Designing a minibinder against Techylectin-5B

The target is Techylectin-5B from Diptera, possibly a single domain of the full protein. The site takes in its N-terminal strand, a nearby helix and the loops beside them.

Target sequence: MTVYCEQTYEGGGWTVIQRRMDGSVNFMRDWQDYKRGFGTLRGEFWLGLDQIHRLTNVARHELLVQLEDFDGGRATARYDHFRIGAESVKYALLELGQCVSCSAGNSLDIHLNESFSTYDNDNSKAHFNCAAKFGGAWWFYKCHKSNLNGEYLRGKLPDTEDSKGIMWNTFRGSKYSLKSSKMMIRPVRRN

Starting 64-residue minibinder: MYMAYASAEIDEDGNLALQFVVYDDDDNPIGMRTYVIEDVDEDEVAEMTMEELREVAEEVLASQ

A model of the two together, with the target as the first chain:
């Protein structure tokens, strides 16, 4: 049975596109998985690059990143514009606005205009495969200041695991893997 | 006016909730609609892929 419910946009509206919380889902996935999405509705998931593109290409969206460490620390980064391209441009991060509420700091700044990469589809500018070396998938450059799709490594990391975790450099640095992350988008009116 | 599928979740009652953004003809967001599908096998729904969920949502849109 289908029950129809209606809400006004002004009172709601965040779409979760990525969630990490407990390490239950493998995020070392291939291009097709990142394109289509993976994970579970009650746990960790990635919505899918095609769906993120559809949403952010229809209308301007803001992005909210919420982070938590294993010491009870919480931080956010809220960007007033977020858009990724289609597969034909490797889902490049085409728009990233100002970080208007930014206690986490801006760890997406170097990723603007970079293509998305997975271990089997390397579009980064490094001389090696960033996704294969550091895990997960992201808009890698040479390689990253953030990677929320990194391995669930639970807190402080030894030097040998530098940058391999769930990482937001301006929050806990490159040798720390976060307890939780959530990326959410919401459409906004254009000025 | 048109709707675009955003995402899915399992609600507190174990139902499949499909979320849509409503846009006017100038692509401004003007609302959100949630379609709730009851009497689902919760364990089966929890294992659906994101692509399968989007396909269900597109069927809902087609019925509008």
């Amino acid at each position: 049975m289908t029950v129809y419910c209606e809400q006004t946009y002004e009172g709601g509206g965040w779409t979760v596109i990525q969630r990490r919380m407990d390490g239950s889902v493998n995020f070392m996935r291939d291009w097709q998985d990142y394109k289509r999405g993976f994970g579970t509705l009650r746990g960790e998931f990635w919505l899918g690059l095609d769906q993120i593109h559809r949403l952010t290409n229809v209308a301007r969206h803001e992005l909210l990143v919420q982070l938590e460490d294993f010491d009870g620390g919480r931080a956010t980064a809220r960007y007033d514009h977020f858009r990724i391209g289609a597969e034909s441009v490797k889902y490049a991060l085409l728009e990233l606005g100002q970080c208007v509420s930014c206690s986490a700091g801006n760890s997406l700044d170097i990723h603007l205009n970079e293509s998305f990469s997975t271990y089997d589809n390397d579009n980064s500018k490094a001389h090696f495969n960033c996704a294969a070396k550091f895990g997960g998938a992201w808009w890698f450059y040479k390689c990253h200041k953030s990677n929320l799709n990194g391995e669930y490594l639970r807190g402080k990391l030894p030097d040998t695991e530098d940058s391999k975790g769930i990482m937001w450099n301006t929050f806990r640095g490159s040798k720390y893997s976060l307890k939780s992350s959530k990326m959410m988008i919401r459409p906004v009116r254009r000025n | 006016m048109y709707m675009a599928y955003a995402s899915a979740e399992i609600d507190e009652d174990g139902n499949l909730a499909l979320q849509f953004v409503v846009y006017d003809d100038d692509d401004n967001p003007i609302g959100m609609r949630t379609y709730v599908i009851e009497d689902v096998d919760e364990d089966e729904v929890a294992e659906m892929t994101m692509e399968e969920l989007r396909e269900v949502a597109e069927e809902v849109l087609a019925s509008q």

At the outset, the binder's first strand lies by target L41 and Q51, its third strand meets target Y4, and its second helix sits against target G37, F45 and L47. All structures and outcomes here come from computation, with the predicted interface assessed and nothing measured. Each round makes replacements in the binder and is compared with the current lead, initially the starting design.

Round 1. D39I replaces an aspartate in a binder loop that has no consistent contact with the target. Computed binding goes up sharply, and this becomes the current lead. The isoleucine finds no lasting partner either. Elsewhere, binder M32 settles against target G12, while binder E42 stops resting against target R42. Any benefit seems indirect, and these contacts do not explain its size.

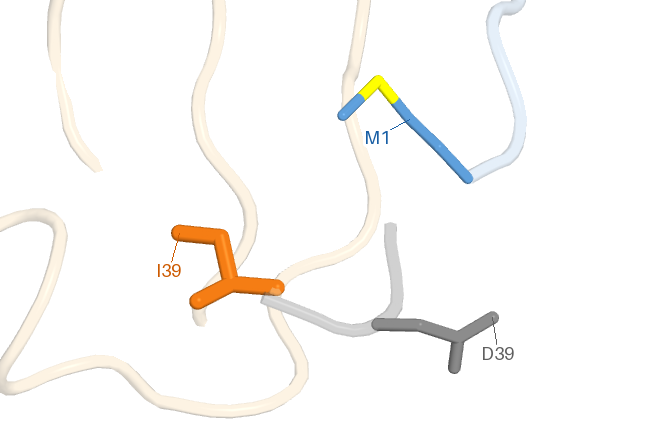
D39I near target M1, with the old side chain in gray, the new one in orange and the target's residues in blue. Each close-up shows one of several predicted models, with close polar atoms joined by dashes; only those that persist from model to model count as bonds in the text.

Round 2. M32I changes a third-strand methionine that lies against target G12 and G13 and shares a backbone hydrogen bond with target T8. Predicted affinity falls steeply, so M32 stays. The isoleucine only grazes this region, and the hydrogen bond disappears. A long, flexible methionine can probably follow the glycine-rich surface in a way that a shorter, branched side chain cannot.

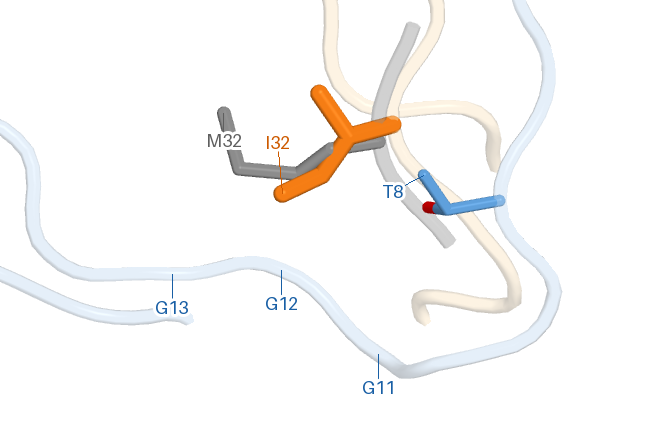
M32I beside target T8, G11, G12 and G13.

Round 3. N28E alters a binder loop asparagine that touches target R189 and hydrogen bonds to the backbone of target R190. The modelled interaction gets weaker, and the replacement is dropped. Glutamate keeps the hydrogen bond but leans on R190 in place of R189. An acid might seem a natural partner for these arginines, yet no salt bridge appears, so the added charge may go uncompensated.

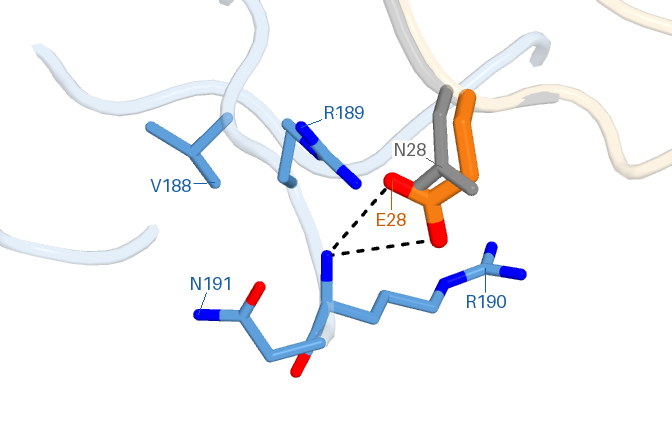
N28E with target V188, R189, R190 and N191.

Round 4. Y5E replaces a first-strand tyrosine that rests on target Q51 and has a backbone hydrogen bond to it. Computed binding is about the same, and the lead is unchanged. The binder repositions, with E5 hydrogen bonding to target Q51 and, through the backbone, to target R54. Binder A4, A6 and S7 gain contacts with target R54, L55 and L47 respectively, while binder A8 leaves target L41 and binder Y23 leaves target V58. The gains and losses plausibly cancel.

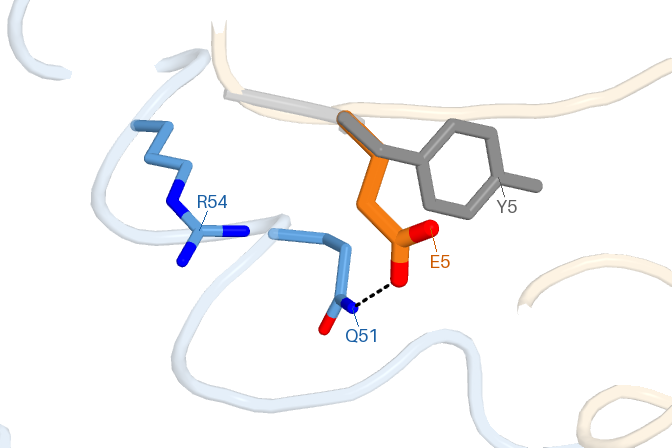
Y5E near target Q51 and R54, with the old binder laid onto the new pose.

Round 5. In Y35D, the outgoing third-strand tyrosine lies against target V3 and C5. Predicted affinity falls, and Y35 is retained. Aspartate makes no dependable contact, and the binder moves, losing the contact between its V36 and target Y4. New backbone hydrogen bonds to target G39 and L41 evidently do not make up for this. A small charged group is probably a poor substitute for a ring covering nonpolar residues.

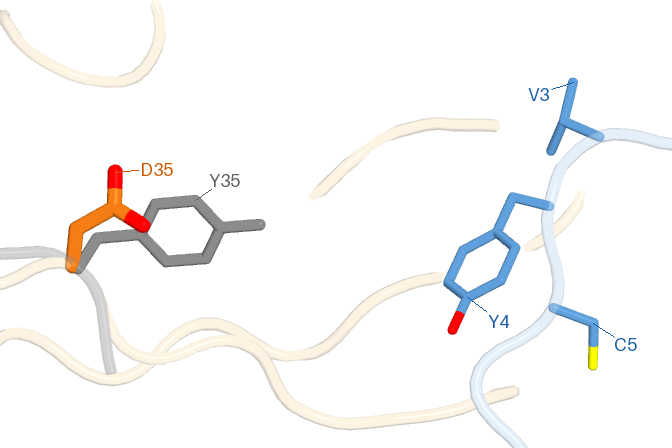
Y35D alongside target V3, Y4 and C5.

Round 6. I10D changes a first-strand isoleucine nestled against target L41 and R42. The modelled interaction gets much weaker, so the lead keeps I10. Aspartate does form a salt bridge with R42, but it loses L41, and the binder slips into another arrangement. The likely lesson is that an exposed ion pair, competing with water, does not repay the loss of hydrophobic contact here.

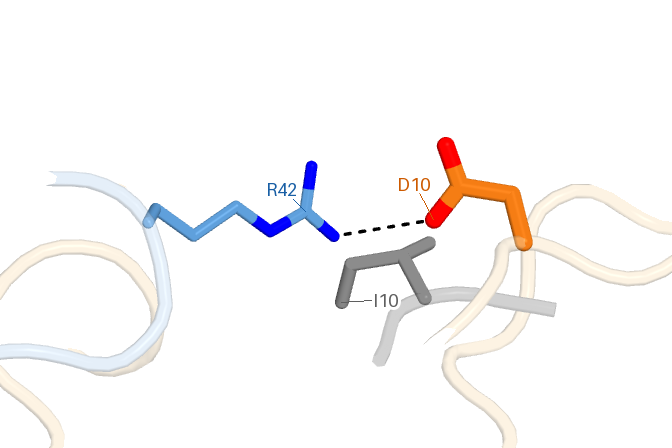
I10D at target R42, with the old binder superimposed on the new pose.

Round 7. D11N removes the charge from the next binder residue, which has no stable target partner. There is no real change in predicted affinity, and it is not carried forward. Asparagine just brushes target R42. Contacts along the binder's third strand reshuffle, including a new salt bridge from its R33 to target E6, without net benefit. Position 11 appears peripheral.

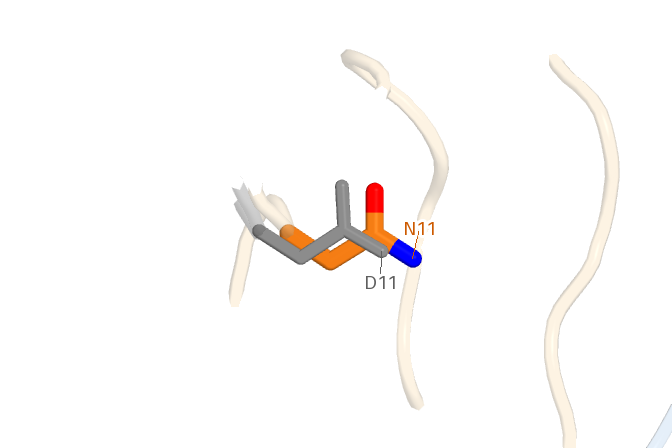
D11N, with no target residue close enough to be drawn.

Round 8. S7A removes the hydroxyl from a first-strand serine in only glancing contact with target T15 and L47. Computed binding goes up, making this the current lead. Alanine sits against L47, and the binder shifts: its A4 meets target R54, its A6 meets target L55, and the backbone hydrogen bond of its Y5 moves from target Q51 to R54. A methyl group probably suits the leucine better than a hydroxyl does. Round 4 showed a similar shift without a gain, so the movement alone is unlikely to be the explanation.

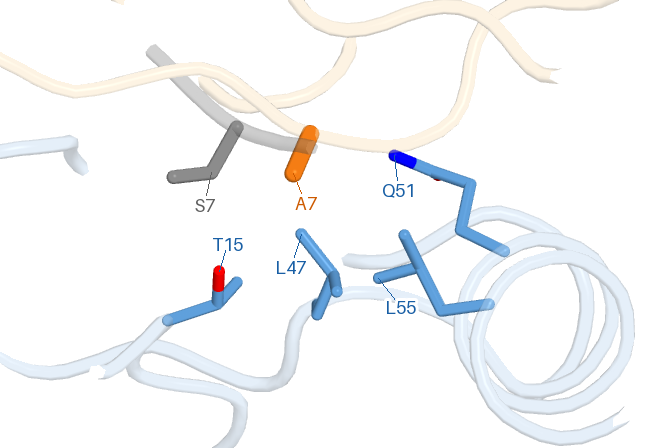
S7A among target T15, L47, Q51 and L55.

Round 9. E47M replaces a glutamate in the binder's first helix that only skims target T40. The modelled interaction holds roughly steady, and E47 stays. Methionine makes equally little contact with T40, and the salt bridge between binder E51 and target R36 is lost. Extra hydrophobicity seems to offer little where there is so little surface to cover.

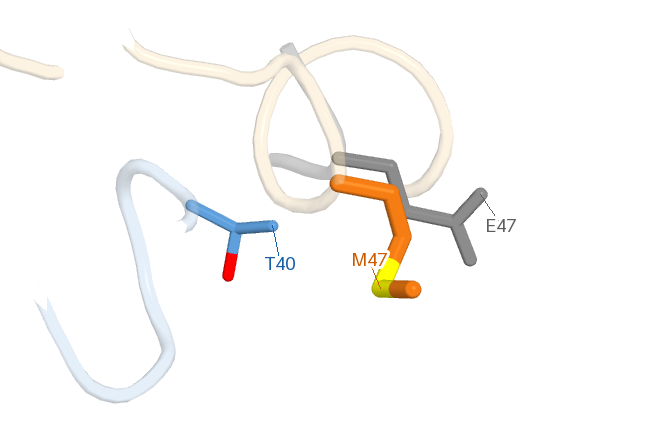
E47M next to target T40.

Round 10. Y5W and P29F are made together. Binder Y5 touches target Q51 and has its backbone hydrogen bond to target R54, while P29, in a binder loop, rests on target V58. Predicted affinity falls a long way, and both are discarded. The new rings keep those same partners, but binder A7 loses target L47, V21 loses target R54, and M32 loses target V58. Added bulk may prop the surfaces apart, or losing proline may loosen the loop. Neither replacement can be blamed individually.

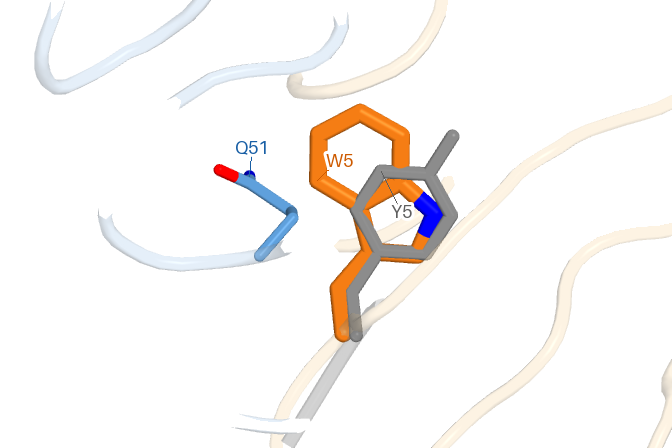
Y5W, one of this round's replacements, beside target Q51.

Round 11. L53E changes a leucine in the binder's second helix that presses against target L41. Computed binding goes down, so L53 remains. Glutamate hardly reaches L41, and the salt bridge from binder E51 to target R36 disappears. As with I10D, the likely problem is putting a charge where L41 had a hydrophobic partner.

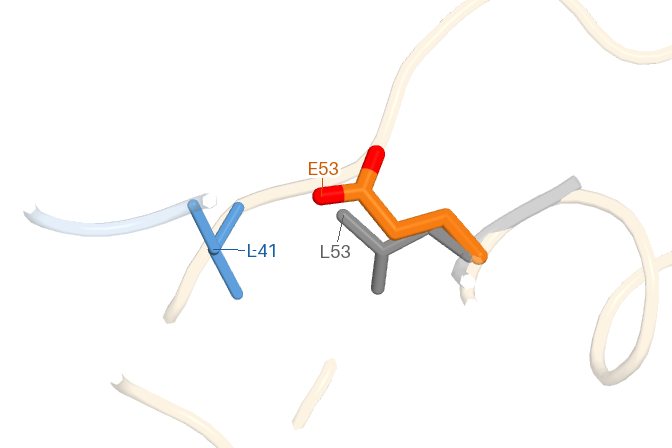
L53E facing target L41.

Round 12. E44D and E47P both lie in the binder's first helix, where E44 has no regular target contact and E47 lightly touches target T40. The modelled interaction becomes far weaker, and the pair is rejected. The complex cannot be placed with confidence, so there are no trustworthy new contacts to interpret. Proline interrupts helical hydrogen bonding and aspartate favors helices less than glutamate, so either could disturb this segment.

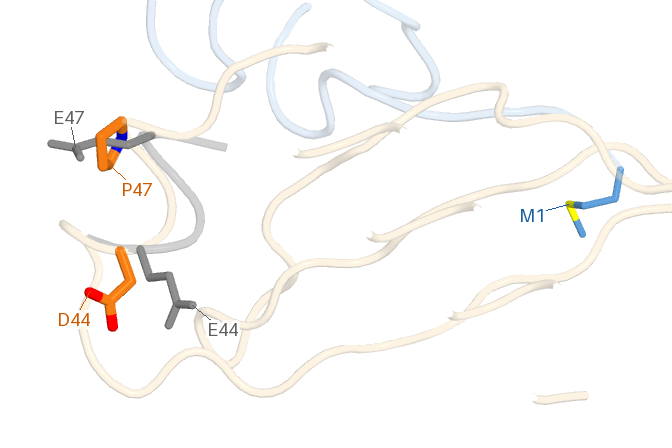
E44D and E47P, with target M1.

Round 13. E38K reverses a charge on the binder's third strand, and V40I enlarges a residue in the following loop. Neither original residue holds a persistent target contact. Predicted affinity is essentially level, and the lead stands. Lysine makes only faint contact with target M1, T2 and Y4, isoleucine finds no partner, and the salt bridge from binder E51 to target R36 is again lost. Neither new side chain seems to engage enough to matter.

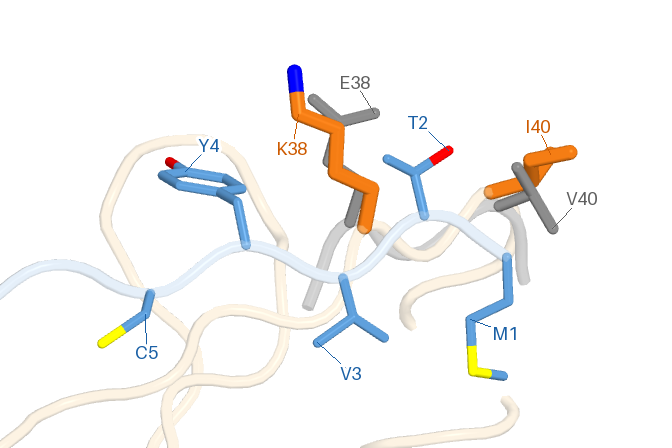
E38K and V40I near target M1, T2, V3, Y4 and C5.

Round 14. I39D restores the original loop aspartate, and A46G trims a residue in the binder's first helix. I39 has no settled partner, whereas A46 touches target R42 and shares a backbone hydrogen bond with it. The modelled interaction gets stronger, and both replacements enter the current lead. D39 now hydrogen bonds to target T2, G46 makes backbone hydrogen bonds with target L41 and R42, and binder M50 gains contact with target G39. Glycine may let the backbones approach more closely, but neither replacement is isolated. Set beside round 1, this suggests that the preference at position 39 depends on the rest of the design and its pose.

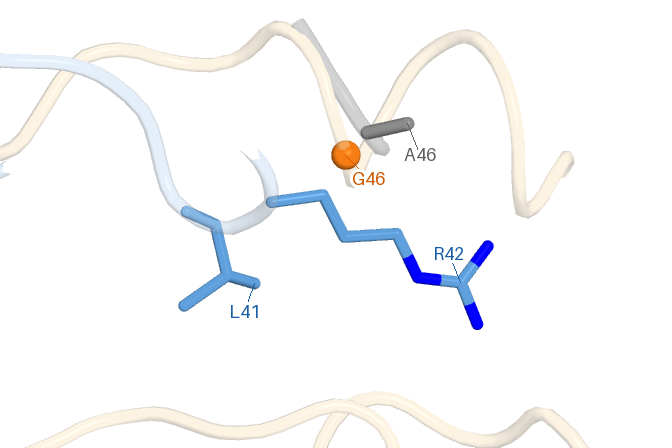
A46G, one of this round's replacements, against target L41 and R42.

Round 15. T34I replaces a third-strand threonine whose backbone hydrogen bonds with that of target E6. Computed binding hardly moves, and T34 is kept. Isoleucine lies against target Y9, but the backbone bond is no longer seen. This looks like an even trade of strand pairing for side-chain contact.

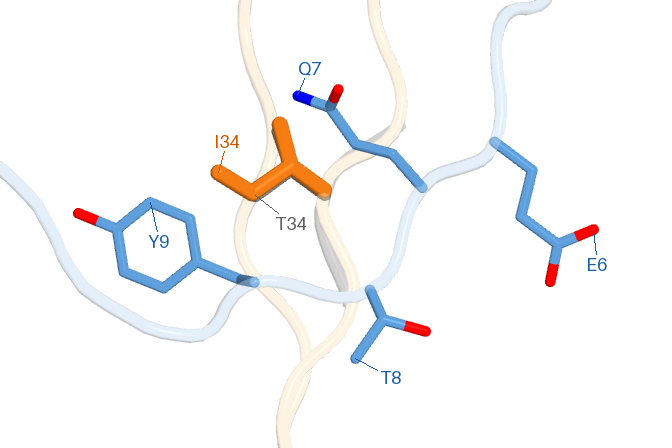
T34I with target E6, Q7, T8 and Y9.

The best design overall comes from round 14. Its predicted binding is far stronger than that of the start, and its interface is modelled with confidence. Because position 39 returns to aspartate, the only net replacements are S7A and A46G.

Final sequence: MYMAYAAAEIDEDGNLALQFVVYDDDDNPIGMRTYVIEDVDEDEVGEMTMEELREVAEEVLASQ

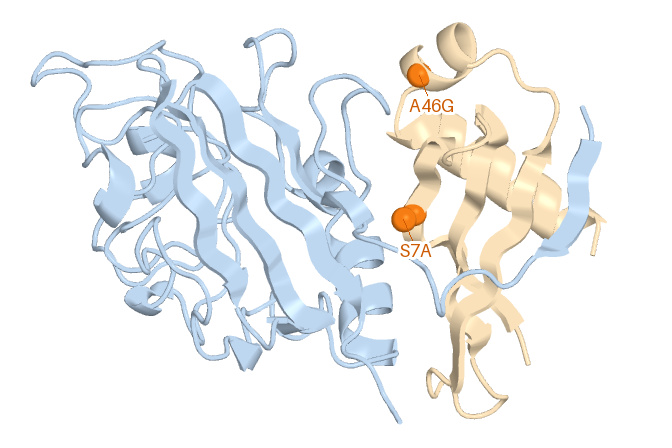
The final complex, with the target in pale blue, the binder in pale orange and the side chains that differ from the start as orange spheres.

For this target, the predictions favor hydrophobic cover for target L41 from binder I10 and L53, a small nonpolar residue at binder position 7 against target L47, and an aromatic at position 35 against target C5. They prefer flexible methionine to isoleucine at binder position 32, which finally lies on target L55 and V58. Binder M50, never varied, contacts the target's G37 to L41 loop along with F45 and L47.

Backbone hydrogen bonds also carry the modelled interface. Binder T34, V36 and E38 pair with the target's N-terminal strand, and binder G46, M48 and M50 bond to the loop around target L41. Glycine at 46 is favored in combination with aspartate at 39. The predictions argue against acids at binder positions 10, 28, 35 and 53, even where a target arginine is nearby, against enlarging positions 5 and 29 together, and against combining aspartate at 44 with proline at 47 in the first helix.